# Mutations in a nanobody against CoA pyrophosphatase

The target is CoA pyrophosphatase: MSARSQLQQVIAKHRVSAGATQKLPNEWISMNVESNAVRKAAVLILFGSARDTALADGAQAQDLDLLFVERATTLRKHAGQIAFPGGGIDEEDSSVAAAALREAWEETGVDTNGIEVLGHLSETELPVSNFLVTPVLGWWHTESKVHAVDPAESAGVFRAPVAQLLDPKNRLTGVVQRNQQKFTSPAFEFEDRIIWGFTAIVLDRLFTELGWTRPWNTHRELQMA

The starting nanobody, numbered sequentially along its chain, is: QVQLVESGGGLVQAGGSLRLSCAASGRTSSIADMAWFRRAPGKEREFVAAIVWKNGRTYYTDSVKGRFTISRDHAKNTVSLQMNSLRPEDTAVYYCAAMTRASRAMFEYDSWGQGTRVTVSA

Structure prediction before any mutation:
């Protein structure tokens, strides 16, 4: 089964579950109250070709990469945080997919005419900031050059091969200790970067739903700020 | 990049009013959203209200709707929280927070004030 078909099956599962909001793991609760998350946002999970050739309909997971932005920060704790392109949904956006594409263009300059939207996943609640975030899945059939459009907002834009993200040697558990409590999230190492937190939670869930996740050492820990 | 200073806290009797203010300085042109959070004694910090900087759209947690009003002043780079019909349950340290365009992809408030204490006596 191709990666595109697997993505379409996951999207179909999320459509059947329409209205169900996914929550972050409880260990992320620095706010142990029910959130009335009223703000909506979208992120773009954009699958492109990890090969020298254009993205083919029959591509397998190892043929794909993903587009990320590296956050510019004035806070040492947040230096180099990695995210999907994304942001809040504006009144003028015609759909959640339109919002994800607009944010990707604004942040990276990607030509959205080269992107097919396959669909989206269920909203994920982010109670720390009071957002409901919809991950939108894109198929980057016609590549365009990307860069950090505003270096004051993003330190960089990069692509990470799915095969490297799935490699168990690059998997670890991010740990934050607060008030004598240990909080963990999945994490992905790529070059000199650690993808963790909300981005990694969404990505890890997606990879697991796709059946791509390989067994990895969940006891390999890295202290995150 | 963005520094936030709250003011306007104090002691007030139930049913009374207070107006909190938050002055932003530094790279204020990078602000995308401003918000108020609060931490009551023995509780975790919780969301109170937010305002989108460019269009003024507001959001409130249910327990404060109709009683609190968030507003902005672009010229002064300030956000205010008018708190009416105060209840003892509103007793908390109130924090101003800013989300910059650099952090919007993370949906994260990356600048925080030191807080201003509000005490509502019965």
């Amino acid at each position: 089964m191709s990666a595109r078909s697997q993505l379409q099956q996951v999207i179909a599962k999320h459509r059947v579950s329409a209205g169900a909001t996914q929550k972050l793991p409880n260990e992320w609760i620095s706010m142990n109250v029910e959130s009335n998350a009223v703000r909506k946002a979208a992120v773009l999970i954009l699958f492109g070709s990890a090969r020298d050739t254009a993205l083919a309909d029959g591509a397998q997971a190892q043929d794909l990469d993903l587009l990320f932005v590296e956050r510019a920060t004035t806070l040492r704790k947040h230096a180099g945080q990695i995210a999907f392109p994304g942001g809040g949904i504006d009144e003028e956006d015609s759909s959640v997919a339109a919002a994800a594409l607009r944010e990707a263009w604004e942040e990276t300059g990607v030509d959205t005419n080269g992107i097919e939207v396959l669909g989206h996943l269920s909203e994920t609640e982010l109670p720390v900031s009071n957002f409901l975030v919809t991950p939108v899945l894109g198929w980057w059939h016609t590549e365009s050059k990307v860069h950090a459009v505003d270096p004051a907002e993003s330190a960089g834009v990069f692509r990470a091969p799915v095969a490297q993200l799935l490699d168990p040697k690059n998997r670890l558990t991010g740990v934050v200790q607060r008030n004598q409590q240990k909080f963990t999230s999945p994490a992905f190492e790529f070059e000199d970067r650690i993808i963790w937190g909300f981005t990694a939670i969404v990505l890890d869930r997606l990879f697991t739903e796709l059946g791509w996740t390989r067994p990895w050492n969940t006891h390999r820990e890295l202290q995150m700020a | 990049q963005v520094q936030l200073v709250e003011s306007g806290g104090g002691l007030v009797q139930a049913g009374g009013s207070l107006r909190l203010s938050c002055a932003a300085s530094g790279r204020t042109s990078s602000i995308a959203d401003m918000a108020w959070f609060r931490r009551a004694p023995g509780k975790e910090r919780e969301f109170v209200a937010a305002i989108v900087w460019k269009n003024g759209r507001t959001y409130y947690t249910d327990s404060v709707k109709g009683r609190f009003t968030i507003s902005r002043d672009h010229a002064k780079n300030t956000v205010s929280l008018q708190m009416n019909s105060l209840r003892p349950e509103d007793t908390a340290v109130y924090y101003c927070a800013a989300m910059t365009r650099a952090s919007r992809a993370m949906f994260e408030y990356d600048s925080w004030g030191q807080g201003t204490r509000v005490t509502v006596s019965a």

Every structure and effect described here is computed rather than measured, resting on how a model rates the interface it predicts.

## Asp33→Arg + Phe107→Leu

Binder Asp33, in CDR1, forms a salt bridge with target Arg39. Phe107, in CDR3, fills a hydrophobic target pocket that includes Ala41, Val43, Leu126, Phe131, Val133 and Phe198. Mutating both is predicted to diminish binding greatly, and the starting design stays.

The variant cannot be placed reliably, so its contacts are unknown. Repulsion between the new arginine and target Arg39 is a plausible cause, though neither mutation is tested alone.

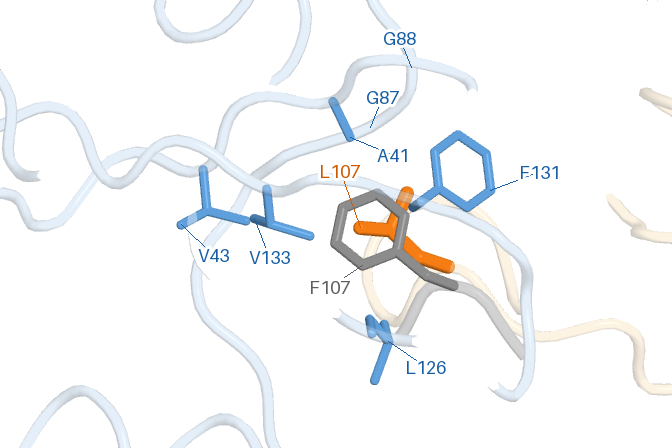
Phe107→Leu is shown among target Ala41, Val43, Leu126, Phe131 and Val133, with the old side chain gray, the new one orange and target residues blue. These views use one predicted model apiece and draw its polar contacts as dashes; the text counts only contacts that most of the models share.

## Asp33→Gly + Arg57→Gly

Binder Asp33 pairs with target Arg39, while Arg57, in CDR2, only grazes target Glu91. The double glycine variant is predicted to be deleterious and is dropped.

Again, no dependable pose emerges. Glycine cannot supply the salt bridge, and it may also loosen both loops.

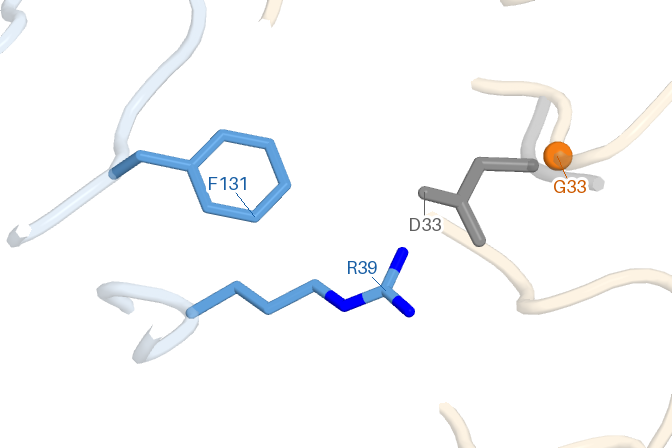
Asp33→Gly is shown beside target Arg39 and Phe131.

## Arg104→Lys + Phe107→Leu

In CDR3, Arg104 forms salt bridges with target Glu103, Glu107 and Glu153, and binder Phe107 occupies the hydrophobic pocket. Together these mutations are predicted to boost binding greatly, and both are carried forward.

Lys104 pairs with target Glu103, Glu106 and Glu153. Leu107 no longer reaches target Val43 or Phe198, but keeps the other pocket contacts and a backbone hydrogen bond to Ser129. Binder Arg101 gains a salt bridge to target Asp150, and binder Ser103 a hydrogen bond to target Arg71. Smaller side chains of similar chemistry may let CDR3 settle better, although their contributions cannot be separated.

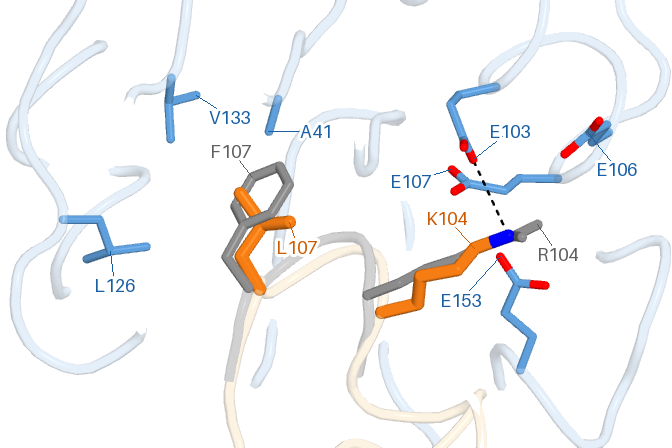
Arg104→Lys and Phe107→Leu are shown with target Glu103, Glu106, Glu107, Glu153, Ala41, Leu126 and Val133.

## Asp33→Thr + Ser103→Asn

Binder Asp33 holds its salt bridge to target Arg39, and Ser103, in CDR3, hydrogen-bonds to target Arg71. Against the best design so far, this variant is predicted to be strongly deleterious and is set aside.

Thr33 offers Arg39 only a hydrogen bond, Asn103 merely brushes target Arg71 and Gln81, and binder Lys104 loses target Glu153. A weaker hold on both target arginines probably accounts for the decline.

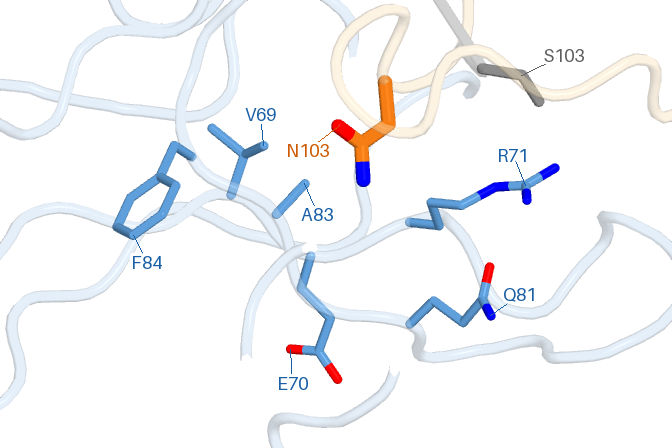
Ser103→Asn is shown near target Arg71 and Gln81, with the old binder laid onto the new pose.

## Arg57→Tyr + Leu107→Asn

Binder Arg57 lies at the edge of target Asp90 and Glu91, while Leu107 nestles against the target strands that form the pocket. The pair is predicted to diminish binding sharply, so neither mutation is kept.

Tyr57 rests against Glu91. Asn107 keeps the backbone bond to target Ser129, but of the pocket residues it retains only Phe131. Putting a polar amide at a hydrophobic site is the likelier culprit, though the tyrosine may contribute.

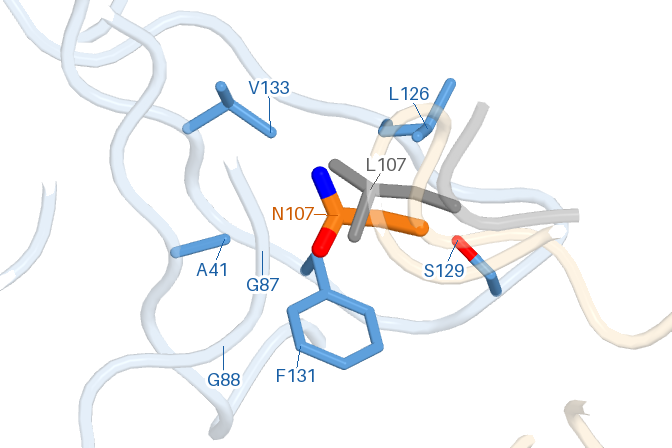
Leu107→Asn is shown with target Ala41, Leu126, Ser129, Phe131 and Val133.

## Arg57→Ser

Binder Arg57 makes only glancing contact with Asp90 and Glu91, on an acidic target loop. Serine here is predicted to be beneficial and joins the best design so far.

Ser57 hydrogen-bonds to Glu91, and binder Arg101 takes over from Lys104 in pairing with target Glu153. A short, well-placed hydroxyl seems more useful than a long, flexible cation that forms no salt bridge. As the only mutation, it earns the credit.

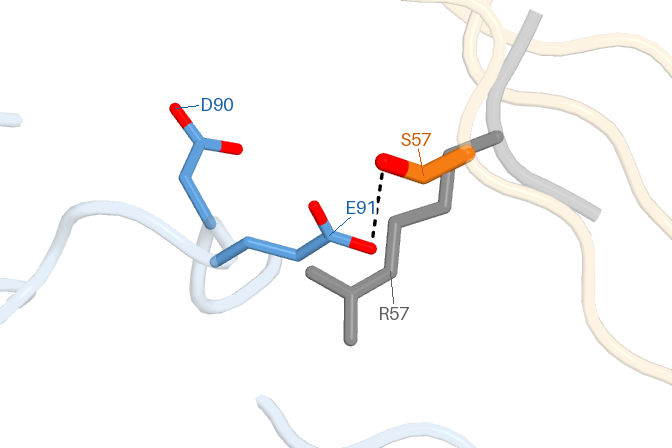
Arg57→Ser is shown beside target Asp90 and Glu91.

## Arg27→Val + Ser103→Trp

Arg27, in CDR1, now forms a salt bridge with target Glu153, and binder Ser103 hydrogen-bonds to target Arg71. Replacing them is predicted to diminish binding greatly, and the variant is discarded.

Val27 has no lasting target contact, and Trp103 lies against Arg71 without the hydrogen bond. Binder Arg101 loses its bridge to Glu153, although Lys104 regains one, and binder Met106 leaves Arg71. Both the lost charge and the added bulk could be responsible.

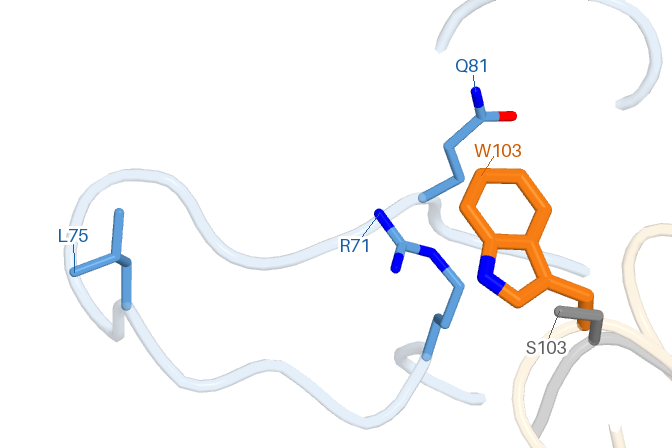
Ser103→Trp is shown with target Arg71, Leu75 and Gln81.

## Arg27→Lys + Asp110→His

Binder Arg27 pairs with target Glu153, while Asp110, in CDR3, skims target Arg71 and Leu75. This combination is predicted to be deleterious and is not adopted.

Lys27 preserves the salt bridge, and His110 leans on Arg71 and hydrogen-bonds to target Gln81. However, Arg71 loses its hydrogen bond with binder Ser103 and its salt bridge with binder Glu108. The new contacts may displace more valuable ones.

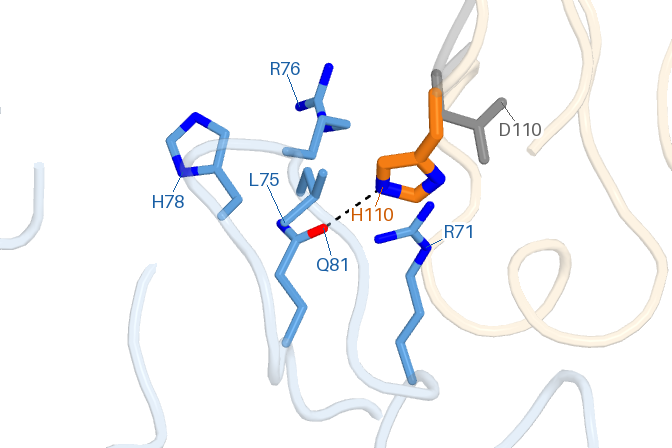
Asp110→His is shown with target Arg71, Leu75, His78 and Gln81.

## Ser103→Gly + Met106→Leu

Binder Ser103 hydrogen-bonds to target Arg71, and its CDR3 neighbor Met106 lies across target Arg71, Gln81, Ile82 and Ala83. The mutations are predicted to diminish binding, leaving the best design so far unchanged.

Gly103 hardly reaches Arg71, and Leu106 keeps all the methionine's partners except Ile82. The missing serine hydroxyl is a likely cost, which a new salt bridge from binder Asp110 to Arg71 apparently does not repay.

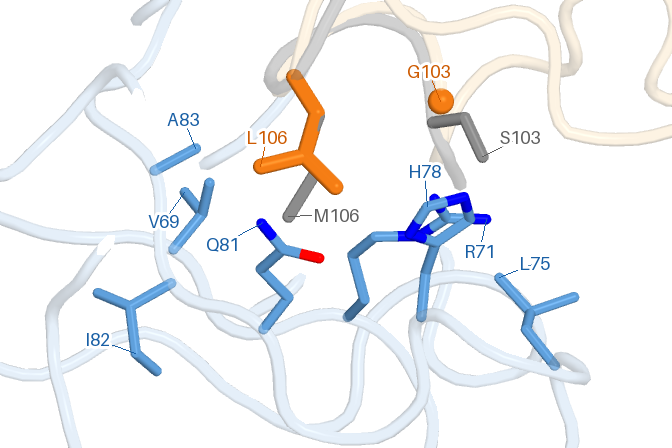
Ser103→Gly and Met106→Leu are shown with target Arg71, Gln81, Ile82 and Ala83.

## Ala105→Trp + Tyr109→Ser

In CDR3, Ala105 sits lightly against target Val69, Ala83, Phe84, Gly86 and Glu107. Binder Tyr109 hydrogen-bonds to target Arg39 and rests on Ser129. The variant is predicted to be highly deleterious and goes no further.

The pose shifts, with Trp105 reaching target Ala41, Val43, Val133 and Phe198 in the hydrophobic pocket. Ser109 loses both tyrosine contacts, and binder Met99, Arg101 and Ser103 lose their links to target Phe131, Asp150 and Arg71, respectively. Burying the indole may pull CDR3 out of place, though removing the tyrosine could matter as much.

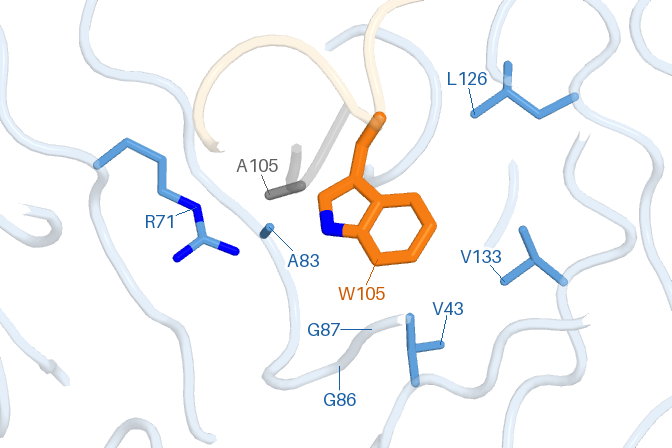
Ala105→Trp is shown with target Val43, Ala83, Gly86, Gly87 and Val133, with the old binder laid onto the new pose.

## Arg101→Lys + Met106→Leu

Arg101, in CDR3, bridges target Asp150 and Glu153, while binder Met106 covers target Arg71 and Gln81 through Ala83. These substitutions are predicted to be neutral and are not carried forward.

Lys101 touches Glu153 without either salt bridge, and Leu106 again gives up target Ile82. The contacts do not explain why these losses cost so little. Leucine's apparent tolerance here suggests that glycine was the main liability in Ser103→Gly + Met106→Leu.

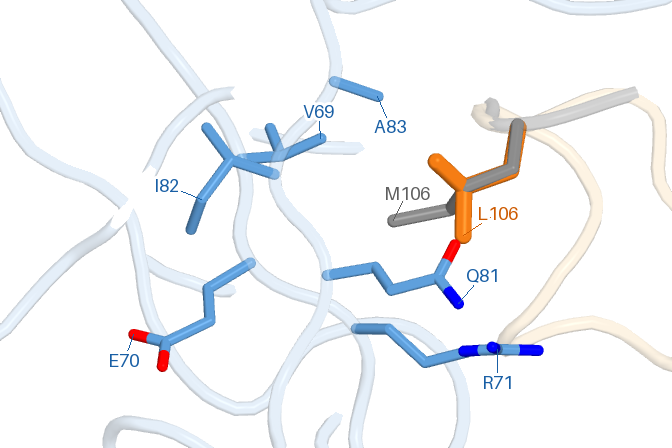
Met106→Leu is shown with target Arg71, Gln81, Ile82 and Ala83.

## Asn55→Leu + Thr100→Ser

Asn55, in CDR2, has faint contact with target Asp90 and Glu92, as does Thr100, in CDR3, with target Glu153. Changing both is predicted to boost binding, and this variant becomes the best design so far.

Leu55 settles against Asp90, binder Ser57 now packs against target Glu91, and Ser100 makes no steady contact. A closer fit between CDR2 and the acidic loop is a reasonable explanation, but an indirect effect of Ser100 remains possible.

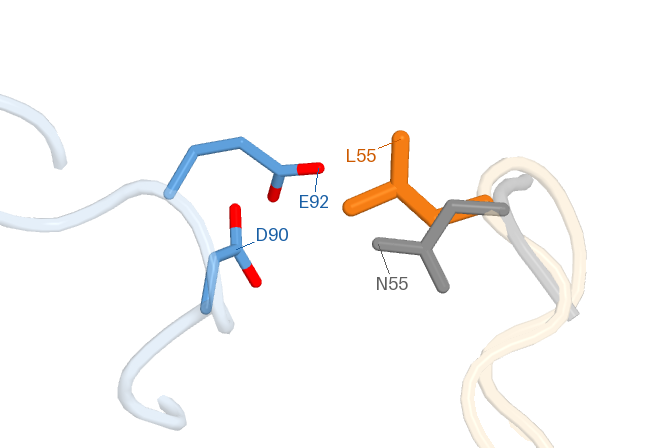
Asn55→Leu is shown beside target Asp90 and Glu92.

## Ser103→Glu

Binder Ser103 hydrogen-bonds to target Arg71. Glutamate in its place is predicted to diminish binding greatly, so the serine stays.

The glutamate lies against Arg71 and forms a salt bridge with it, while binder Met106 loses target Ile82. These contacts alone do not explain so large a penalty. The site may lack room, or an extra negative charge may be unwelcome on a loop that faces several target carboxylates.

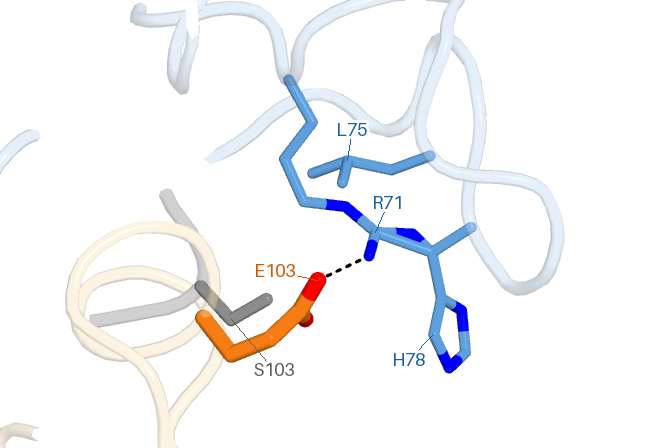
Ser103→Glu is shown with target Arg71, Leu75 and His78.

## Ser57→Lys + Ala105→Arg

Binder Ser57 rests against target Glu91, and binder Ala105 lightly contacts the target surface around Val69 and Glu107. The two cations are predicted to be strongly deleterious, and neither is retained.

Lys57 forms a salt bridge with Glu91. Arg105 bridges target Glu107 and Glu153 and hydrogen-bonds to Ser154. Confining and desolvating these long side chains may cost more than their ion pairs return, though the blame cannot be divided between them.

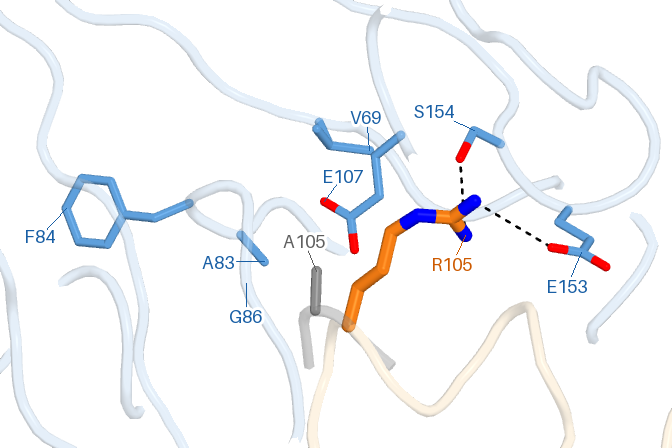
Ala105→Arg is shown with target Val69, Glu107, Glu153 and Ser154.

## Asn55→Leu + Arg57→Ser + Thr100→Ser + Arg104→Lys + Phe107→Leu

The best design overall combines these mutations, which together are predicted to boost binding greatly over the start, with a confidently modelled interface.

Its sequence is: QVQLVESGGGLVQAGGSLRLSCAASGRTSSIADMAWFRRAPGKEREFVAAIVWKLGSTYYTDSVKGRFTISRDHAKNTVSLQMNSLRPEDTAVYYCAAMSRASKAMLEYDSWGQGTRVTVSA

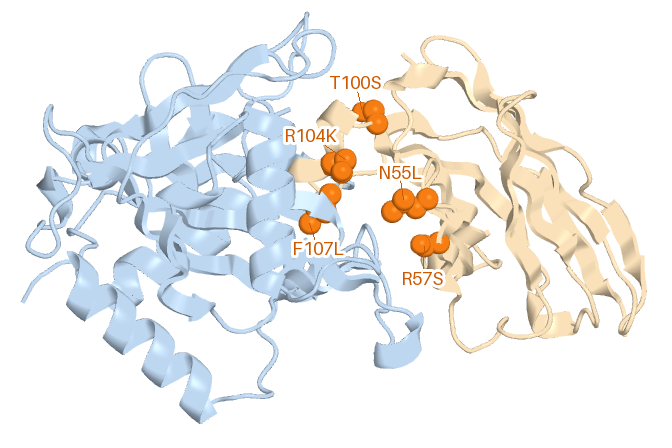
The final complex is shown with the target pale blue, the binder pale orange and the side chains that differ from the start as orange spheres.

The predictions favor an interface carried by CDR3. Binder position 107 suits a hydrophobe such as leucine, facing target Ala41, Leu126, Phe131 and Val133. Lysine at 104 meets Glu103 and Glu106 on a target helix, and serine at 103 hydrogen-bonds to target Arg71; every variant replacing that serine fares worse. Binder Arg101 and Met106 appear to tolerate conservative changes.

Around this core, the predictions favor keeping binder Asp33 and Tyr109 as polar partners for target Arg39, with Leu55 and a small Ser57 against the target's acidic loop. They argue against glutamate at binder position 103 and, on the evidence of paired mutations, against bulk at 105, a polar residue at 107 or loss of the carboxylate at 33. An added salt bridge is not enough to improve predicted binding; how the side chain fits seems to matter more.